Interviewer: The target is an RNA polymerase sigma factor 70 region 4 type 2 domain-containing protein from Pseudonocardiaceae.

Target sequence: MVAASPDQDVSMDLRRAMASLPPRQRAAVVLRYWEDLPITEVAQLLGCTEGTVKSQCAKALATLRGQVSVPVE

Starting nanobody, numbered sequentially: QVQLQESGGGLVQPGGSLRLSCAASGSISSFNIMGWYRQAPGKQRELVAAITITGITEYADSVKGRFTISRDNAKNTVYLQMNSLKPEDTAVYYCTADSFELDLEYWGQGTQVTVSS

In silico complex, binder last:
Amino acid sequence: MVAASPDQDVSMDLRRAMASLPPRQRAAVVLRYWEDLPITEVAQLLGCTEGTVKSQCAKALATLRGQVSVPVE
Amino acid sequence: QVQLQESGGGLVQPGGSLRLSCAASGSISSFNIMGWYRQAPGKQRELVAAITITGITEYADSVKGRFTISRDNAKNTVYLQMNSLKPEDTAVYYCTADSFELDLEYWGQGTQVTVSS
């Protein structure tokens, strides 16, 4: 049986976790942490304040932690 | 109160094109992010495309080069031009609009796109 590669499996899990975020939280995390843009530029691109970027990122990280913390059993 | 009105779905043959539209009406005059998600039977809902109020776009890998998202901020409307459609594009397409100020996202009721010969 040919299973998907480990990198592909991790990428699918990450995609599912990111898909659970509201679009505004996903966008903030992607621009801030994946694109590594300064928070001032992220705020400008999203049309919001730096404080809002920070709060949306914090909400996103809390949600992602909760999904990892949920036990199967 | 916000209402999202989707239009443009339907039945089309492979290789064809469709243009989806979604107009937002109500008490909010602008949205930081507008976009499209889709869900095929038995599958998870997935991002298709998103566009920020400043015009930054994101696309799912499966649709890059074939789909183009755009928005008209004056009309509070988002569009999805879908070209070179394939049977795997068959899904219900949902419009989204997202406000940082209200910390809320809004979803349309969905429009069916069916690609079949």

Designer: All structures and binding outcomes here are predictions from modelled interfaces, not measurements.

Interviewer: Rate N32->M + L104->Y as a modification to the binder.

Designer: Harmful to predicted binding. N32 in CDR1 hydrogen-bonds to the backbone of target L46 and G47, which methionine's side chain is unlikely to reproduce. L104 in CDR3 only grazes target R24. The mutant has no reliable placement, so its contacts are unknown.

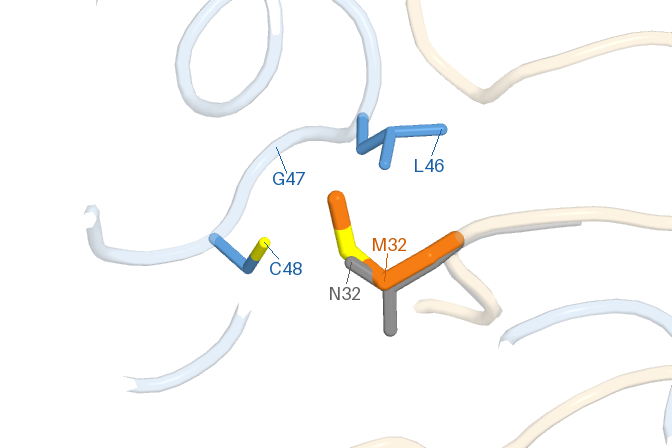
N32->M overlaid on the earlier pose near target L46, G47 and C48, with the old side chain gray, the new orange and the target blue. The close-ups each come from a single predicted structure, whose polar contacts are dashed; the text follows the consensus of the predictions, so the two can differ.

Interviewer: Is D98->K + F100->V + D103->R expected to increase affinity?

Designer: No, a large decrease is expected. In CDR3, D98 and D103 form salt bridges with target R24, and D103 also with target K59, so positive replacements probably repel. Valine also shrinks F100, which lies against target R24, L46, C48, T52 and Q56.

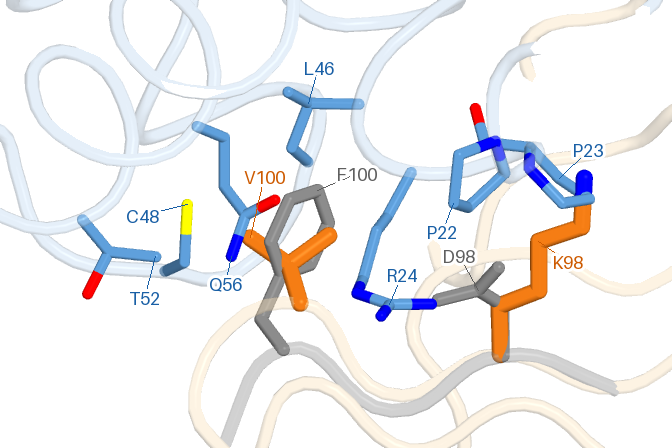
F100->V and D98->K overlaid on the earlier pose near target P23, R24 and L46.

Interviewer: Does E58->Y + F100->I enhance binding?

Designer: No, predicted binding is diminished. The mutant gives up both the salt bridge from CDR2's E58 to target R26 and the broad ring at 100. Its docking is uncertain, and either loss could matter.

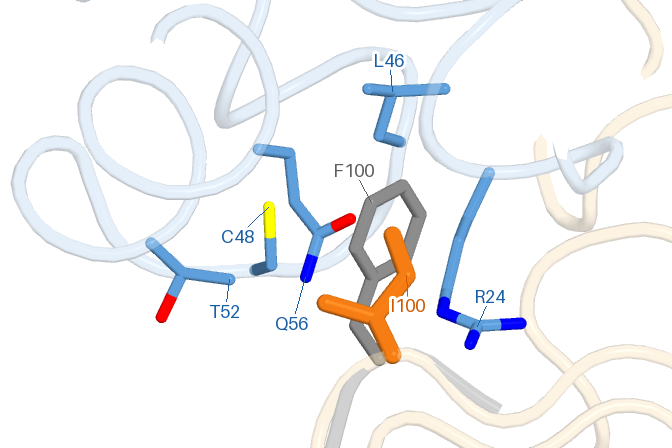
F100->I near target R24, L46, C48, T52 and Q56.

Interviewer: How do you rate T52->W + F100->W?

Designer: Very harmful, the prediction says. The binder's T52 in CDR2 hydrogen-bonds to the backbone of target L45, and F100 is already well surrounded. Tryptophan may crowd either site.

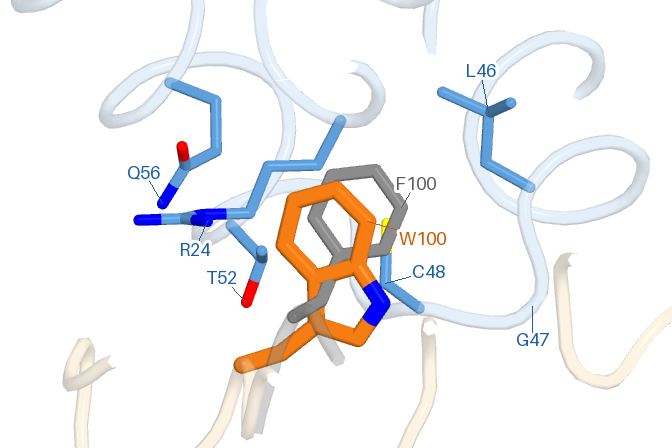
F100->W near target R24, L46, C48 and Q56.

Interviewer: Should I53->L + S99->D raise affinity?

Designer: No, a decrease is expected. I53 in CDR2 only brushes target L46 and G47, and S99 in CDR3 hardly meets target R24. Such slight contacts don't explain the result.

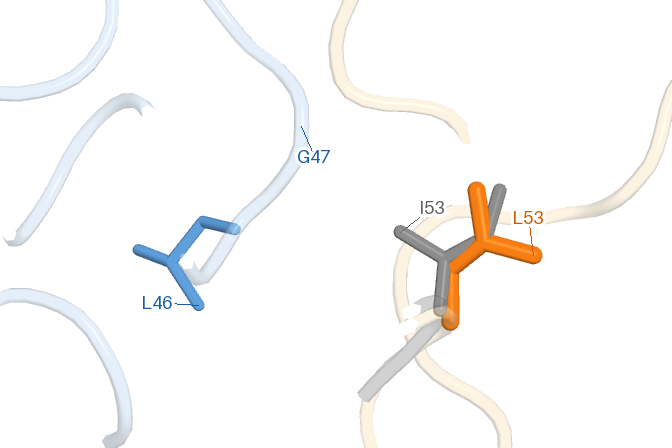
I53->L near target L46 and G47.

Interviewer: Is binding enhanced by I53->L + S99->R + L104->Y?

Designer: No, it is greatly diminished in the model. All three positions are peripheral. Arginine at 99 might repel target R24, but with no dependable pose that is conjecture.

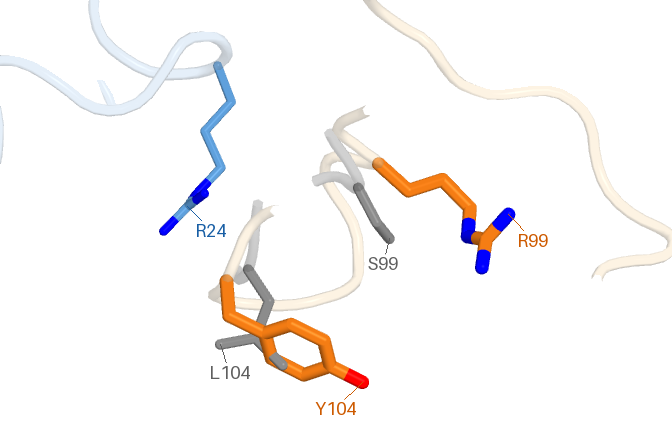
L104->Y and S99->R near target R24.

Interviewer: Rate I56->L + E105->D.

Designer: Beneficial, by prediction, and this becomes the running best. In CDR2, L56 keeps isoleucine's contact with target L45 and also reaches target L31. In CDR3, the shorter D105 retains the salt bridge to target R24 and now rests against target P23. The binder's L104 also gains a backbone hydrogen bond to that arginine. Both substitutions preserve the chemistry and may refine the fit.

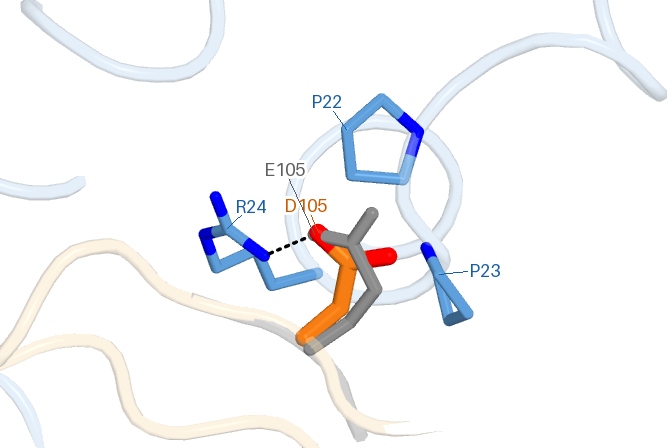
E105->D near target P22, P23 and R24.

Interviewer: Is an affinity gain expected from F100->Y + L104->I?

Designer: Yes, a gain is expected, and both carry forward. Y100 keeps the ring's contacts and adds a hydrogen bond to the backbone of target R24, presumably through its hydroxyl. I104 preserves leucine's backbone bond to the same residue. The new bond is a plausible cause, though neither substitution appears alone.

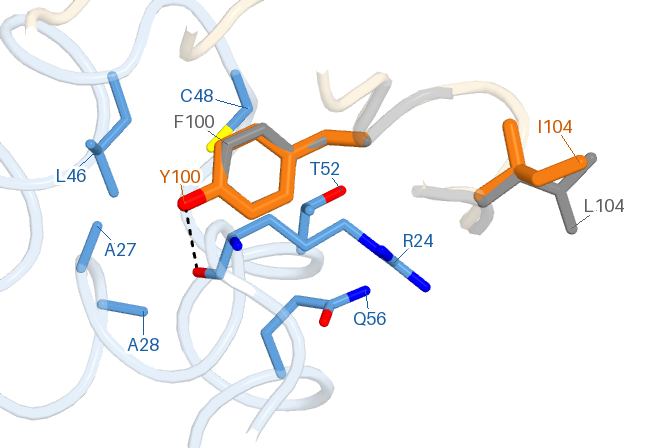
F100->Y and L104->I near target R24, A27, L46 and Q56.

Interviewer: Does L56->K + D103->R improve binding?

Designer: No, predicted binding falls sharply. Lysine brings charge to the hydrophobic target L31 and L45. Arginine replaces an acid that pairs with target R24 and K59 and hydrogen-bonds to target Q56. Both look mismatched.

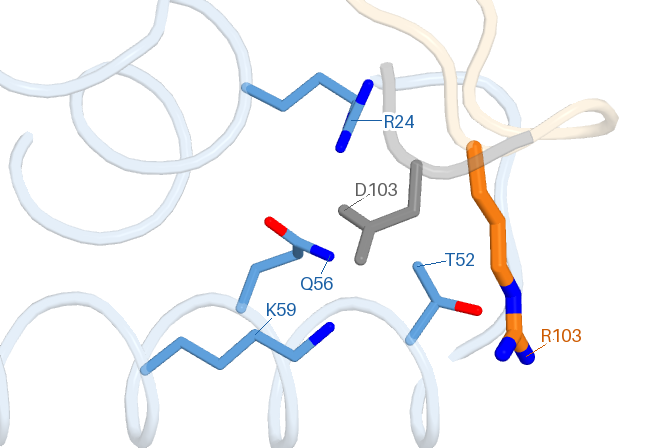
D103->R near target R24, Q56 and K59.

Interviewer: Your rating for N32->I + D98->E?

Designer: Severely harmful in the prediction. Isoleucine lacks N32's hydrogen-bonding amide. Glutamate keeps the charge, but D98 sits against target P23 and R24 and bonds to the latter's backbone, so extra length may fit poorly. Their effects can't be separated.

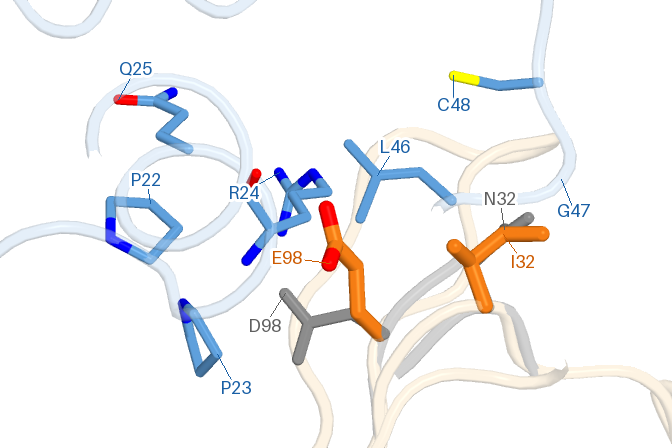
D98->E and N32->I overlaid on the earlier pose near target P23, R24, L46 and G47.

Interviewer: Is S99->F + D105->N expected to increase affinity?

Designer: No, a steep drop is expected. Asparagine resembles D105 in shape but cannot form its salt bridge to target R24. Phenylalanine adds bulk where serine makes little contact, which may also disturb the loop.

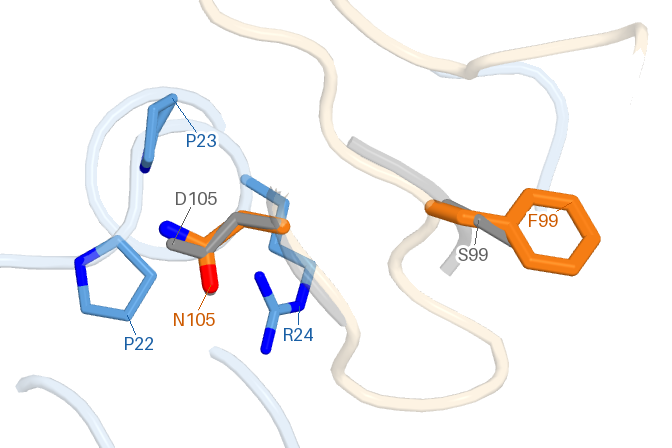
D105->N and S99->F overlaid on the earlier pose near target P23 and R24.

Interviewer: Is binding enhanced by I33->L + E58->Q + S99->D?

Designer: Yes, predicted binding is enhanced, making this the running best. Position 33 in CDR1 shifts from target R24 to target P23 and A27. Q58 trades the salt bridge with target R26 for contact with target V30, while D99 stays peripheral. The binder's Q44 now meets target A19, and the binder's T52 meets target L46. Better packing may explain it; evidently the lost bridge is dispensable here, and D99 is tolerated.

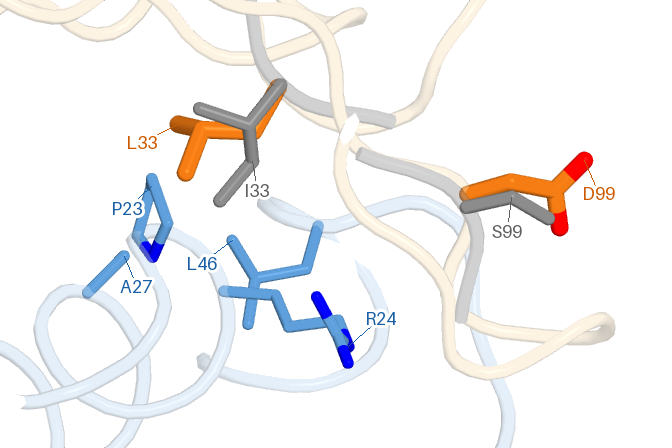
I33->L and S99->D near target P23, R24, A27 and L46.

Interviewer: Rate N32->Y + T96->I.

Designer: Very harmful, as modelled. Tyrosine is much larger than N32 and probably can't reproduce its bonds to the target backbone. Isoleucine enlarges CDR3's T96, which already touches target P23. No trustworthy pose emerges to distinguish the effects.

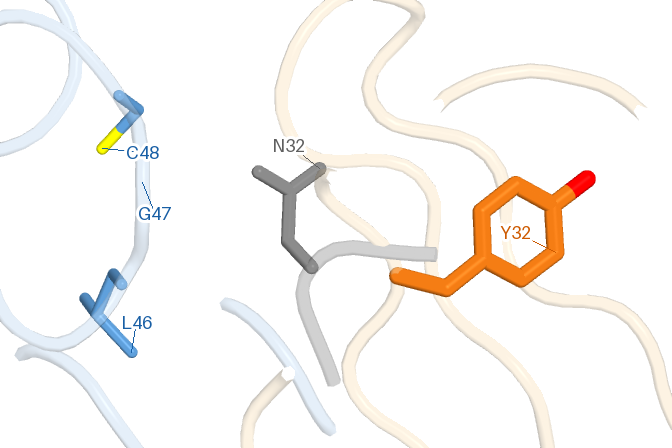
N32->Y overlaid on the earlier pose near target L46, G47 and C48.

Interviewer: Should L56->F + Q58->S increase affinity?

Designer: No, essentially no change is expected, so the running best stays. F56 covers target L31 and L45 as leucine does, while S58 loses the contact with target V30. Either both positions are tolerant or the effects cancel.

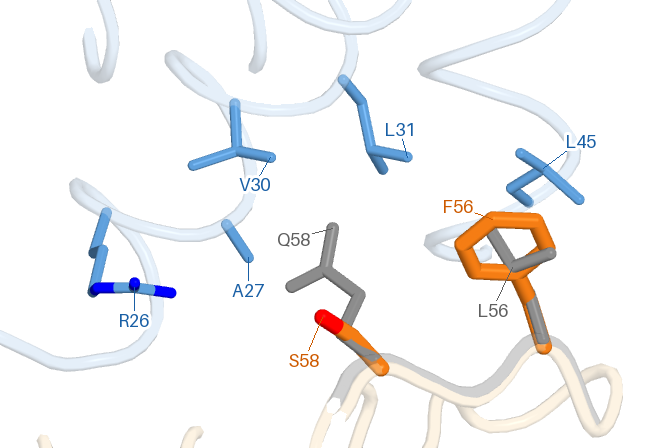
L56->F and Q58->S near target V30, L31 and L45.

Interviewer: Does T54->I + D98->Y + Y100->D enhance binding?

Designer: No, it is predicted to be far weaker. Isoleucine lacks the hydroxyl of CDR2's T54, which hydrogen-bonds to the backbone of target L45. Swapping acid and ring between 98 and 100 probably sacrifices both a salt bridge to target R24 and broad packing.

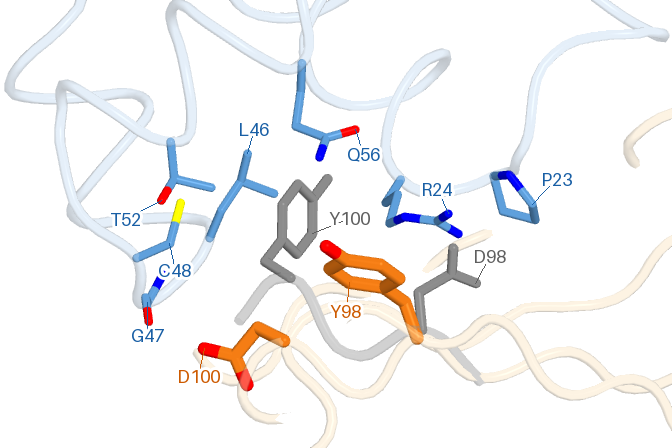
Y100->D and D98->Y overlaid on the earlier pose near target P23, R24, L46 and C48.

Interviewer: And your rating for N32->R + I104->Y?

Designer: Strongly harmful, by prediction. Arginine can donate hydrogen bonds but may be too long to replace N32 beside target L46 and G47. I104 bonds to target R24 through its backbone, which a bulky ring might displace. Every mutant altering N32 or carrying Y104 fares worse, though always with other substitutions.

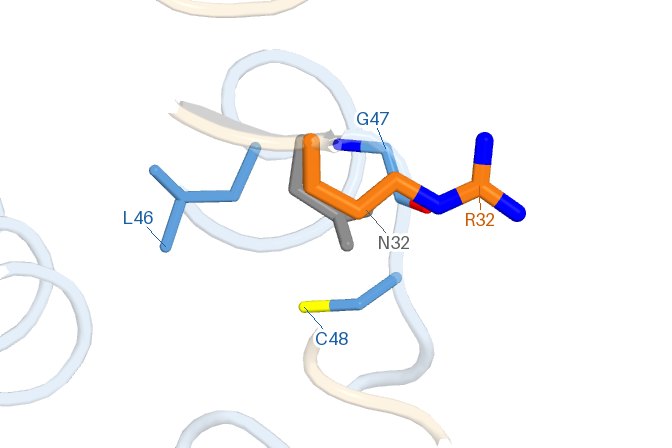
N32->R near target L46, G47 and C48.

Interviewer: Which design is best overall?

Designer: The one carrying I33->L + I56->L + E58->Q + S99->D + F100->Y + L104->I + E105->D. It has a confidently modelled interface and far better predicted binding than the start.

Final sequence: QVQLQESGGGLVQPGGSLRLSCAASGSISSFNLMGWYRQAPGKQRELVAAITITGLTQYADSVKGRFTISRDNAKNTVYLQMNSLKPEDTAVYYCTADDYELDIDYWGQGTQVTVSS

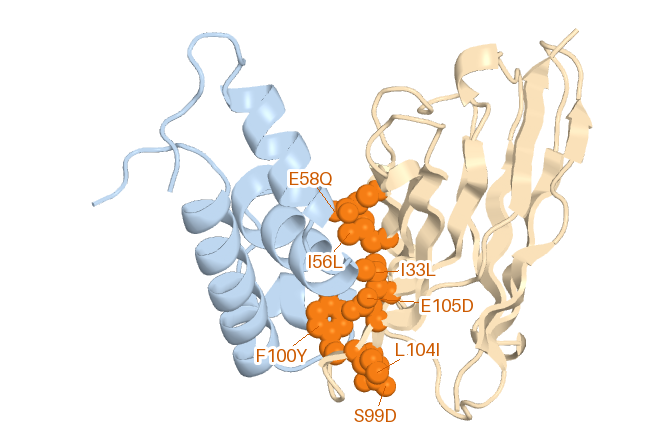
The final complex, with the target pale blue, the binder pale orange and side chains that differ from the start as orange spheres.

Interviewer: What does this target want from a binder?

Designer: The predictions favor short acids at binder positions 98, 103 and 105 around target R24, with D103 also reaching target K59. They favor tyrosine at 100 for broad packing plus a hydrogen bond, and small polar side chains at binder N32, T52 and T54, facing the target backbone from L45 to G47.

Hydrophobic contacts complete the fit: binder L33, Y37 and W107 against target P23, and leucine or phenylalanine at 56 against target L31 and L45. Position 58 needs no charge.

The predictions disfavor positive charge near target R24, losing those acids, bulk at the backbone-binding positions, and a smaller residue or tryptophan at 100. Since every mutant combines substitutions, each single-position preference remains an inference.